# Fitting an antibody to a mixed surface on a nucleotidyltransferase

How does one binder satisfy both oily and charged side chains? This site on a nucleotidyltransferase from Actinomycetota offers a loop bearing tryptophan and leucine beside a helix lined with arginine and glutamine. An antibody has to cover the nonpolar groups while giving the polar ones partners to replace the water they lose.

Every structure here is predicted, and every verdict on binding is computed from those structures rather than measured.

Target: MADIERVYRQIAQIAEKEGAQRVILFGSRARGTNLPKSDIDIAVEGCPHPEAFEDAVQNDLWSLLMVDVVNLDETVSPALRAEIERDGRVLYEKAR

Starting antibody Fv: VH: QVQLQQSGPELEKPGASVKISCKASGYTFTDYYMNWVKQSHGKSLEWIGLIDPDNGRSSYNQKFRGKATLTVDKSSSTAYMDLLSLTSEDSAVYFCARSSYYDEEHWYWGSGTPVTVSS VL: DIELTQSPAIMSASPGEKVTMTCSASSSIDYMHWYQQKSGTSPKRWIYDTSKLVSGVPGRFSGSGSGNSYSLTISSVEAEDDATYYCQQNQLRPLTFGSGTKVEIK

The predicted pose of the binder on its target:
Amino acid sequence: MADIERVYRQIAQIAEKEGAQRVILFGSRARGTNLPKSDIDIAVEGCPHPEAFEDAVQNDLWSLLMVDVVNLDETVSPALRAEIERDGRVLYEKAR
Amino acid sequence: QVQLQQSGPELEKPGASVKISCKASGYTFTDYYMNWVKQSHGKSLEWIGLIDPDNGRSSYNQKFRGKATLTVDKSSSTAYMDLLSLTSEDSAVYFCARSSYYDEEHWYWGSGTPVTVSS
Amino acid sequence: DIELTQSPAIMSASPGEKVTMTCSASSSIDYMHWYQQKSGTSPKRWIYDTSKLVSGVPGRFSGSGSGNSYSLTISSVEAEDDATYYCQQNQLRPLTFGSGTKVEIK
């Protein structure tokens, strides 16, 4: 039985530690069309050090699934922004 | 009926290398991670690392980088750990253990491989 | 690394006694897992997700805790409970274990 939700909580923990404002799951996992070993596609917003965040989510999760990180503070194609808006599920949002 | 059959005891001299095997049966080898764990006499368990047999991707405890190398052979459903440049500090029992990120209830452990390093 | 500190290192109990052991984490975590290991054997997963018993584990065992502090309790020990118990976290890599609590049944 797969429980990917724990990996998402670990990503949220890393996001809080790294000072990100928001992390959004997108792609096949957000749509529910993923295979069991599909990559985890996430978008990060408002992260002071996005390369450190990317390194942490790739190396510190106990799972070996690949995590693909899109930085929303950089130029992102309109098609990709639309996909994230359409399908996205918020994994982490900084409390006010 | 999950079984992890480990290779037998090793007696080695300092500076040698050893390769420990862990043959899996009773389940689909590529569906689960294989962990390796060290237990020194009278001491706690130390996680060495894990490998995904499906693609060979691995992760190591930083403490064991350069000491241990994890590999798999999918055709024989066997995981391997190489220990390099042995010292007396490497004397321990080494376990393989099957796990996954999606099943916290079921970890299955091999019987353990004792390694003794003596001068 | 998340360090786990178990207490006590060794304890003795008579059949029927209640025993409790603790595991402290150096950083807050969401779940603690526990193993039982008898002399000369491999560790067995015993309690997972803090309080859930692995199938086949007797109901006299329980786990509790949150954040930095976790415990394993045996409500009424039996001779077969003579073993070493280890806590373990997999919140973040590297996975780590406590140093163990050895329970000796008289």
């Amino acid at each position: 039985m797969a429980d990917i939700e724990r990996v998402y909580r670990q990503i949220a923990q890393i996001a809080e530690k790294e000072g990100a404002q928001r992390v959004i799951l997108f792609g096949s996992r957000a749509r529910g069309t993923n295979l069991p070993k599909s990559d985890i596609d996430i978008a990060v917003e408002g992260c002071p050090h996005p390369e450190a965040f990317e390194d942490a989510v790739q190396n510190d999760l106990w799972s070996l699934l690949m995590v693909d990180v899109v930085n929303l503070d950089e130029t992102v194609s309109p098609a990709l922004r639309a996909e994230i808006e359409r399908d996205g599920r918020v994994l982490y949002e900084k409390a006010r | 009926q999950v079984q992890l059959q480990q290779s037998g005891p090793e007696l080695e001299k300092p500076g040698a290398s050893v390769k420990i095997s862990c043959k899996a049966s009773g389940y689909t080898f590529t569906d689960y991670y294989m962990n390796w764990v060290k237990q020194s006499h009278g001491k706690s368990l130390e996680w060495i690392g894990l490998i995904d047999p499906d693609n060979g991707r691995s992760s190591y405890n930083q403490k064991f980088r350069g000491k241990a190398t994890l590999t798999v052979d999918k055709s024989s459903s066997t995981a391997y750990m190489d220990l390099l440049s042995l010292t007396s500090e490497d004397s321990a029992v080494y376990f393989c253990a099957r796990s996954s990120y999606y099943d916290e209830e079921h970890w299955y452990w091999g019987s353990g491989t004792p390694v003794t390093v003596s001068s | 690394d998340i360090e786990l500190t178990q207490s006590p290192a060794i304890m003795s109990a008579s059949p029927g006694e209640k025993v409790t052991m603790t595991c402290s984490a150096s950083s807050s975590i969401d779940y603690m897992h526990w193993y039982q290991q008898k002399s000369g054997t491999s560790p067995k997963r015993w309690i997972y997700d803090t309080s859930k018993l692995v199938s086949g584990v007797p109901g006299r065992f329980s786990g509790s805790g949150s954040g930095n502090s976790y415990s394993l309790t045996i409500s009424s020990v039996e001779a077969e409970d003579d073993a070493t118990y280890y806590c373990q976290q997999n919140q973040l890599r590297p996975l780590t274990f406590g140093s163990g609590t050895k329970v000796e049944i008289k």

Numbering is sequential along each chain, not by an antibody scheme. Antibody residues are marked heavy-chain or light-chain, and all others belong to the target. Each variant is built on the running best and compared with it.

## CDR-H2 and CDR-L3 at the tryptophan loop

Q: Heavy-chain Leu50 rests against Trp62 and Leu64, while light-chain Arg93 touches Trp62 and hydrogen-bonds to the backbone from Gln58 through Leu61. What follows from heavy-chain Leu50 to Val with light-chain Arg93 to Ile?

A: The pair is predicted to be beneficial and becomes the running best. Valine keeps both contacts, isoleucine retains the backbone bond to Asp60, and heavy-chain Trp47 now meets Trp62. A snugger fit around that tryptophan may outweigh the lost hydrogen bonds.

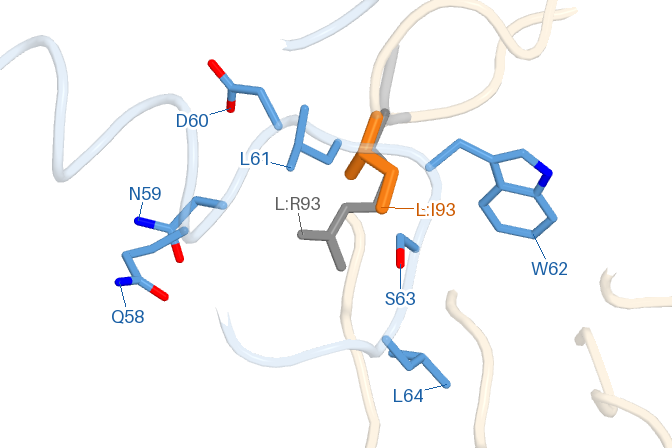
Light-chain Arg93 to Ile, with the old side chain gray, the new one orange, and target residues Gln58 through Leu64 blue. Throughout, dashed lines are the polar contacts of just the one model drawn; the text goes by what most predictions agree on, which may be fewer bonds.

Q: Heavy-chain Ser58 grazes Leu64. Light-chain Gln91 bonds to Gln13, light-chain Leu92 touches Ile14 and Asp60, and light-chain Ile93 lies along Asp60 through Trp62. How does heavy-chain Ser58 to Lys fare with the light-chain swaps Gln91 to Asn, Leu92 to Phe and Ile93 to Lys?

A: This variant scores above the running best and replaces it. Phenylalanine adds contacts with Gln10 and Gln13, asparagine makes a backbone bond with Gln10, and light-chain Lys93 bonds to the backbone of Leu61 and Ser63. Broader packing and added hydrogen bonds could both help, though the credit cannot be divided.

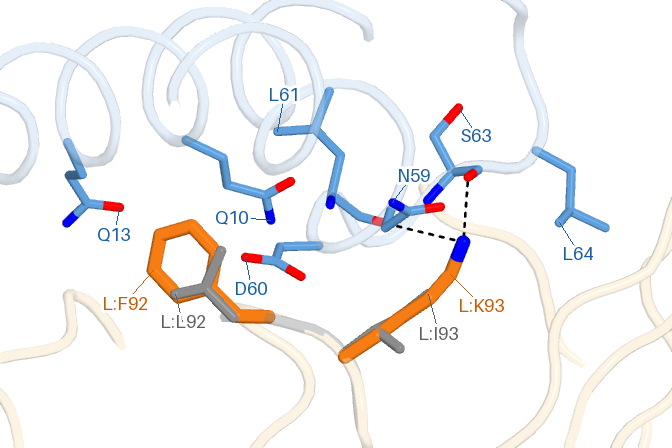
Light-chain Ile93 to Lys and Leu92 to Phe, with target Gln10, Gln13, Asp60, Leu61 and Ser63.

Q: Heavy-chain Tyr102 covers Met1 through Asp3, light-chain Asp49 pairs with Arg6, light-chain Phe92 lies against the helix, and light-chain Lys93 holds the loop backbone. What about heavy-chain Tyr102 to Gln with the light-chain swaps Asp49 to Tyr, Phe92 to Leu and Lys93 to Gln?

A: It is predicted to bind far worse and is dropped. The Arg6 salt bridge and Ser63 bond disappear, leucine touches only Asp60, and packing at the target's N-terminus fades. Any of these losses could contribute.

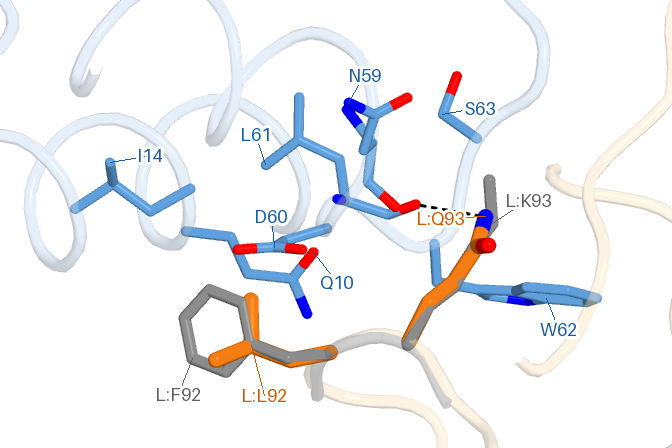
Light-chain Lys93 to Gln and Phe92 to Leu, with target Gln10, Ile14 and Asn59 through Ser63.

## CDR-L1 and CDR-H3 near the first helix

Q: Light-chain Asp30 forms a salt bridge with Arg9 and a hydrogen bond with Gln13. What does light-chain Asp30 to Leu do?

A: The swap is predicted to be neutral, so aspartate stays. Leucine leans on the same residues, while light-chain Tyr31 picks up a bond to Arg9 and light-chain Asn91 one to Gln13. These gains may offset the lost charge pair.

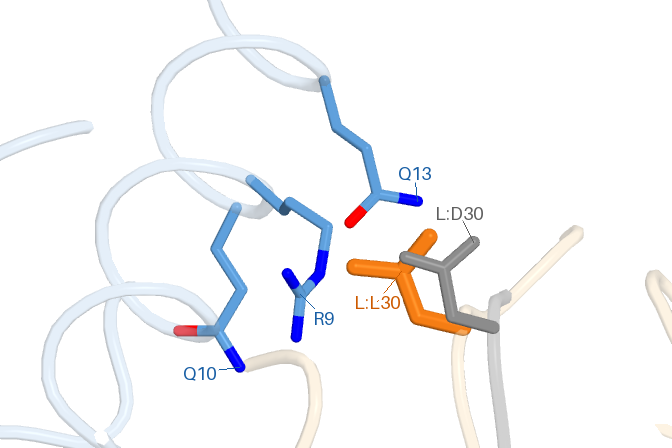
Light-chain Asp30 to Leu beside target Arg9, Gln10 and Gln13.

Q: Heavy-chain Tyr101 contacts Ser63 and Leu65, and light-chain Asn90 contacts Trp62. How do heavy-chain Tyr101 to Pro and light-chain Asn90 to Lys fare together?

A: The variant scores about level with the running best and is not kept. Proline makes a backbone hydrogen bond with Trp62, lysine hardly reaches the target, and heavy-chain Trp107 loses Trp62. New packing of heavy-chain Tyr102 against Ile4 and Val7 may compensate.

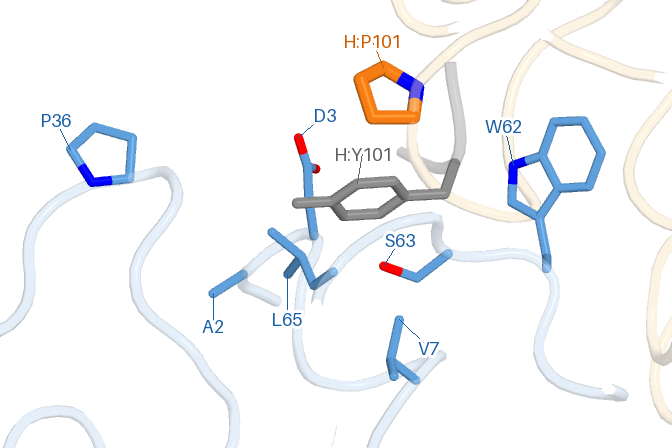
Heavy-chain Tyr101 to Pro, with target residues including Trp62, Ser63 and Leu65.

Q: Heavy-chain Asn55 has no lasting target contact, whereas heavy-chain Tyr102 covers the N-terminus. What happens with the heavy-chain swaps Asn55 to Asp and Tyr102 to Asp?

A: The predicted effect is negative, and neither is kept. Heavy-chain Asp55 stays out of contact. Heavy-chain Asp102 makes a backbone bond with Asp3 but gives up Met1 and Ala2. Trading a broad ring for an acid beside another acid is a plausible cost.

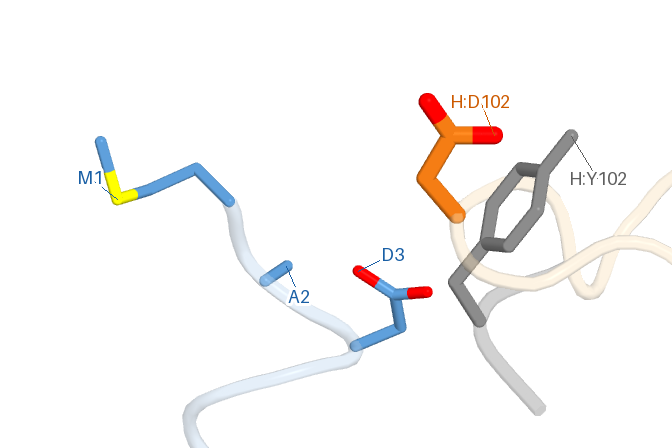
Heavy-chain Tyr102 to Asp beside target Met1, Ala2 and Asp3.

## Around Trp62 and Leu64

Q: Heavy-chain Tyr33 bonds to the Leu64 backbone. On the light-chain side, Asp30 and Tyr31 engage the target helix, and Leu95 touches the target's Trp62. What comes of heavy-chain Tyr33 to Phe with the light-chain swaps Asp30 to Gly, Tyr31 to Val and Leu95 to Ala?

A: The set is predicted to be strongly deleterious and is discarded. Phenylalanine still touches Leu64 but lacks the hydroxyl for the bond. Alanine keeps contact with Trp62, while glycine and valine let go of the helix. The losses probably add up.

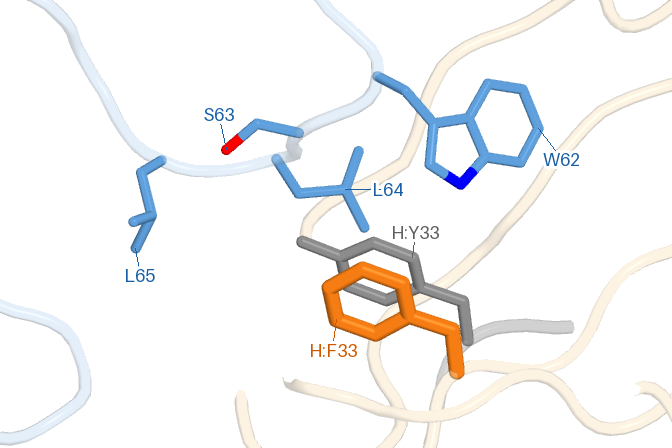
Heavy-chain Tyr33 to Phe beside target Trp62 through Leu65.

Q: Heavy-chain Ser59 only brushes Leu64. What is the effect of heavy-chain Ser59 to Thr?

A: It scores far below the running best, so serine stays. Threonine brushes Leu64 in the same way, and the contacts do not explain the drop.

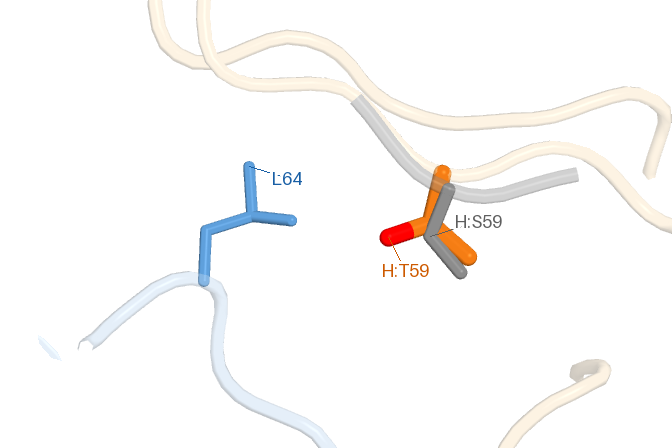
Heavy-chain Ser59 to Thr near target Leu64.

Q: Heavy-chain Trp107 and light-chain Leu95 both press against Trp62. How does heavy-chain Trp107 to Phe fare with light-chain Leu95 to Val?

A: The pair is predicted to bind much worse and is set aside. Valine still reaches Trp62, but phenylalanine scarcely does. The smaller side chains probably leave the target's indole ring less well enclosed.

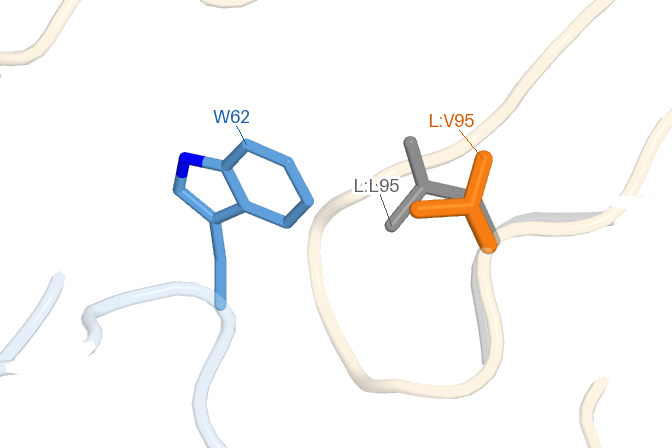
Light-chain Leu95 to Val beside target Trp62.

Q: Heavy-chain Glu104 makes only glancing contact with Arg6 and Trp62. What does heavy-chain Glu104 to Asp do?

A: The predicted effect is strongly negative, and glutamate remains. Aspartate grazes Asp3 instead, and neighboring CDR-H3 tyrosines exchange Leu65 and Met1 for Lys37 and Ile4. Since the charge is unchanged, side-chain length or loop shape may be responsible.

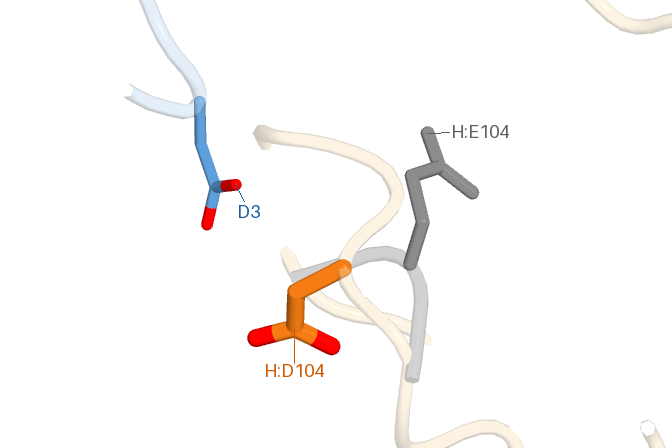
Heavy-chain Glu104 to Asp near target Asp3, with the old binder laid onto the new pose.

Q: From that same spot near Arg6 and Trp62, what about heavy-chain Glu104 to Asn?

A: This swap is predicted to be deleterious and is not adopted. Asparagine finds no stable partner, and the tyrosines change partners in the same way. Both replacements are shorter than glutamate, suggesting that its reach helps position the loop.

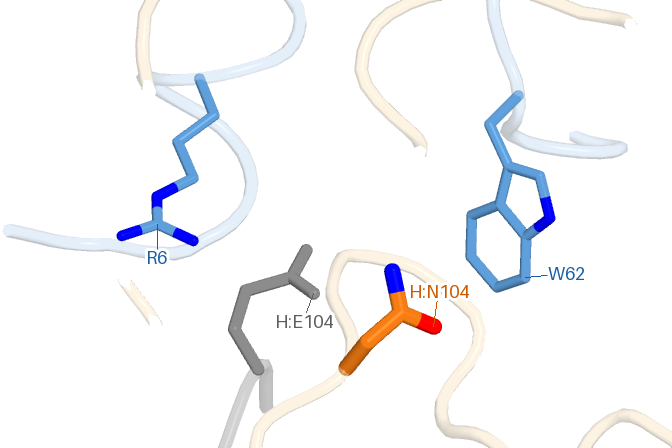
Heavy-chain Glu104 to Asn, with target Arg6 and Trp62.

## CDR-L3 against the helix

Q: Light-chain Phe92 sits against Gln10, Gln13, Ile14 and Asp60. What follows from light-chain Phe92 to Lys?

A: The variant is predicted to bind far worse, so phenylalanine stays. Lysine holds none of those contacts. With no other swap involved, this suggests that the patch suits a flat, nonpolar ring much better than a flexible, charged chain.

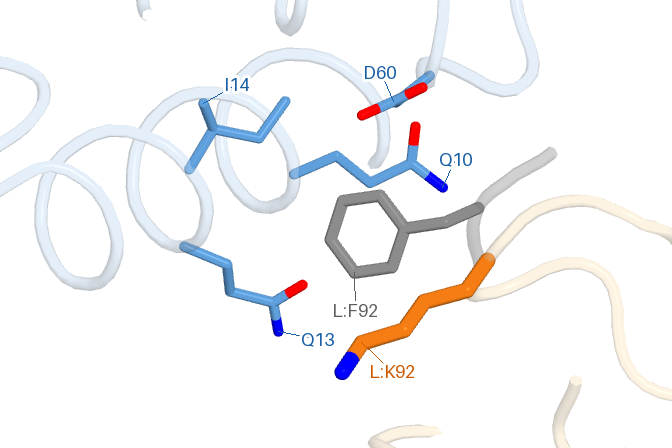
Light-chain Phe92 to Lys, with target Gln10, Gln13, Ile14 and Asp60.

Q: With that ring on the helix and heavy-chain Tyr102 on the N-terminus, how does light-chain Phe92 to Arg fare alongside heavy-chain Tyr102 to Asp?

A: Together they score far below the running best and are dropped. Arginine keeps only Asp60, and the new aspartate sits close to the like charge of Asp3. Lost helix packing and repulsion may both count.

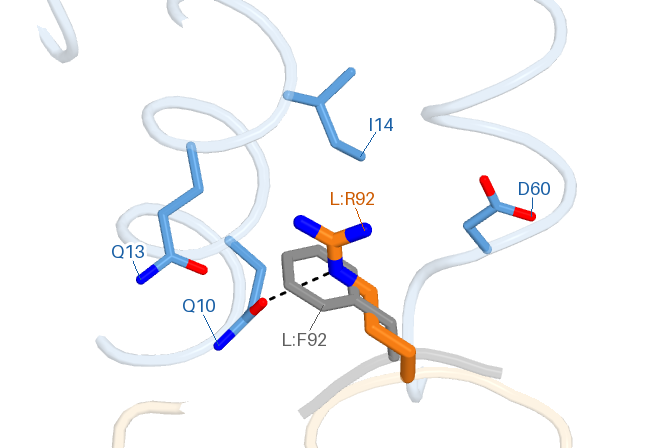
Light-chain Phe92 to Arg, with target Gln10, Gln13, Ile14 and Asp60.

## Where CDR-H2 and CDR-L3 flank Trp62

Q: Heavy-chain Val50 touches Trp62 and Leu64, and light-chain Asn91 has a backbone bond with Gln10. What happens on restoring the starting residues, heavy-chain Val50 to Leu and light-chain Asn91 to Gln?

A: The predicted effect is large and negative, so the running best stands. Glutamine gains a bond to Gln13, but leucine misses Trp62 and light-chain Tyr31 loses its bond to Gln10. Leucine does reach Trp62 in the starting design, so its fit probably depends on its neighbors.

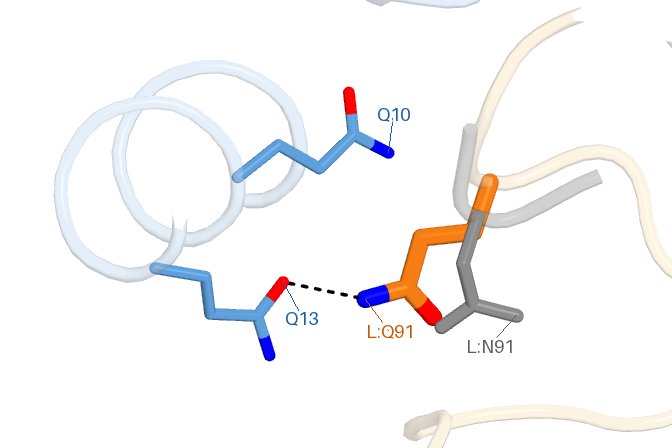
Light-chain Asn91 to Gln beside target Gln10 and Gln13.

Q: At the same position against Trp62 and Leu64, what does heavy-chain Val50 to Met do alone?

A: It is predicted to bind better and becomes the running best. Methionine touches the same residues, although hydrogen bonds elsewhere to Leu64, Gln10 and Gln13 drop out. The contacts do not explain the gain, but an unbranched chain may settle into this space more easily than valine or leucine.

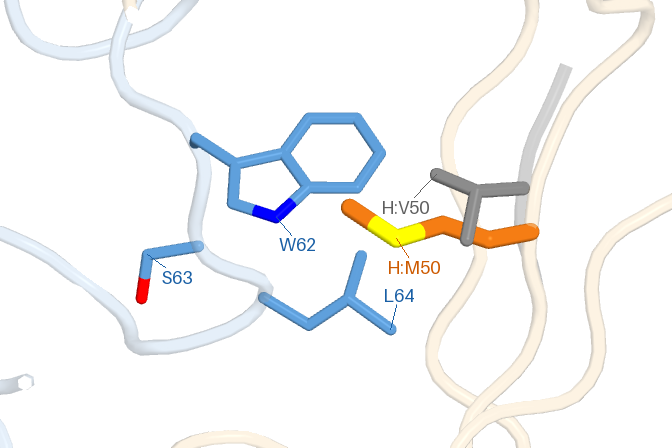
Heavy-chain Val50 to Met beside target Trp62, Ser63 and Leu64.

Q: Heavy-chain Lys58 skims Leu64, light-chain Asn90 touches Trp62, light-chain Phe92 covers the helix, and light-chain Lys93 bonds to the backbone of Asp60 and Ser63. What about heavy-chain Lys58 to Met with the light-chain swaps Asn90 to Val, Phe92 to Tyr and Lys93 to Trp?

A: The combination is predicted to be strongly deleterious and is not kept. The antibody shifts on the target: valine leaves Trp62, tyrosine touches only Gln13, and tryptophan lies along the loop without either bond. The bulkier rings may crowd CDR-L3, though no single swap can be blamed.

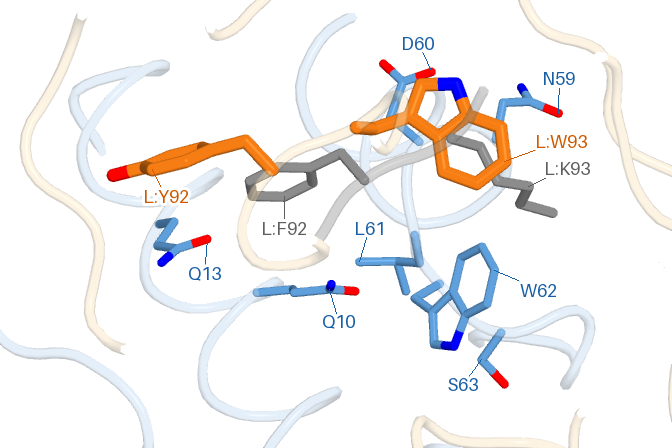
Light-chain Lys93 to Trp and Phe92 to Tyr, with target Gln10, Gln13 and Asn59 through Ser63.

## The whole interface

The overall best carries the heavy-chain swaps Leu50 to Met and Ser58 to Lys, and the light-chain swaps Gln91 to Asn, Leu92 to Phe and Arg93 to Lys. It is predicted to bind far better than the start, with a confidently modelled interface.

Final design: VH: QVQLQQSGPELEKPGASVKISCKASGYTFTDYYMNWVKQSHGKSLEWIGMIDPDNGRKSYNQKFRGKATLTVDKSSSTAYMDLLSLTSEDSAVYFCARSSYYDEEHWYWGSGTPVTVSS VL: DIELTQSPAIMSASPGEKVTMTCSASSSIDYMHWYQQKSGTSPKRWIYDTSKLVSGVPGRFSGSGSGNSYSLTISSVEAEDDATYYCQQNNFKPLTFGSGTKVEIK

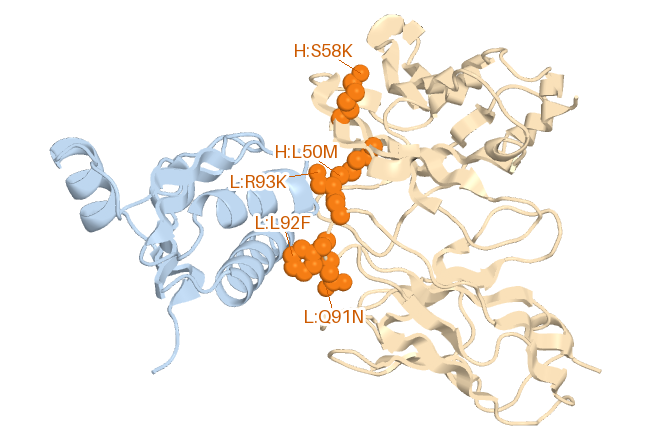
The final complex, with the target pale blue, the binder pale orange, and side chains that differ from the start as orange spheres.

The predictions favor a close, largely nonpolar enclosure for Trp62 and Leu64, built from heavy-chain Met50, Tyr33, Trp47 and Trp107 together with light-chain Leu95. They favor light-chain Phe92 against the helix and, with less direct evidence, light-chain Lys93 bonding to the loop backbone. Acids meet the target's positive charges: heavy-chain Asp52 and Asp54 at Lys37, light-chain Asp49 at Arg6, and light-chain Asp30 at Arg9, where leucine does about as well.

The predictions disfavor a positive charge at light-chain position 92 and combinations that shrink heavy-chain Trp107 and light-chain Leu95. They also favor keeping heavy-chain Ser59 and Glu104, where even conservative swaps carry a large predicted cost despite little contact with the target.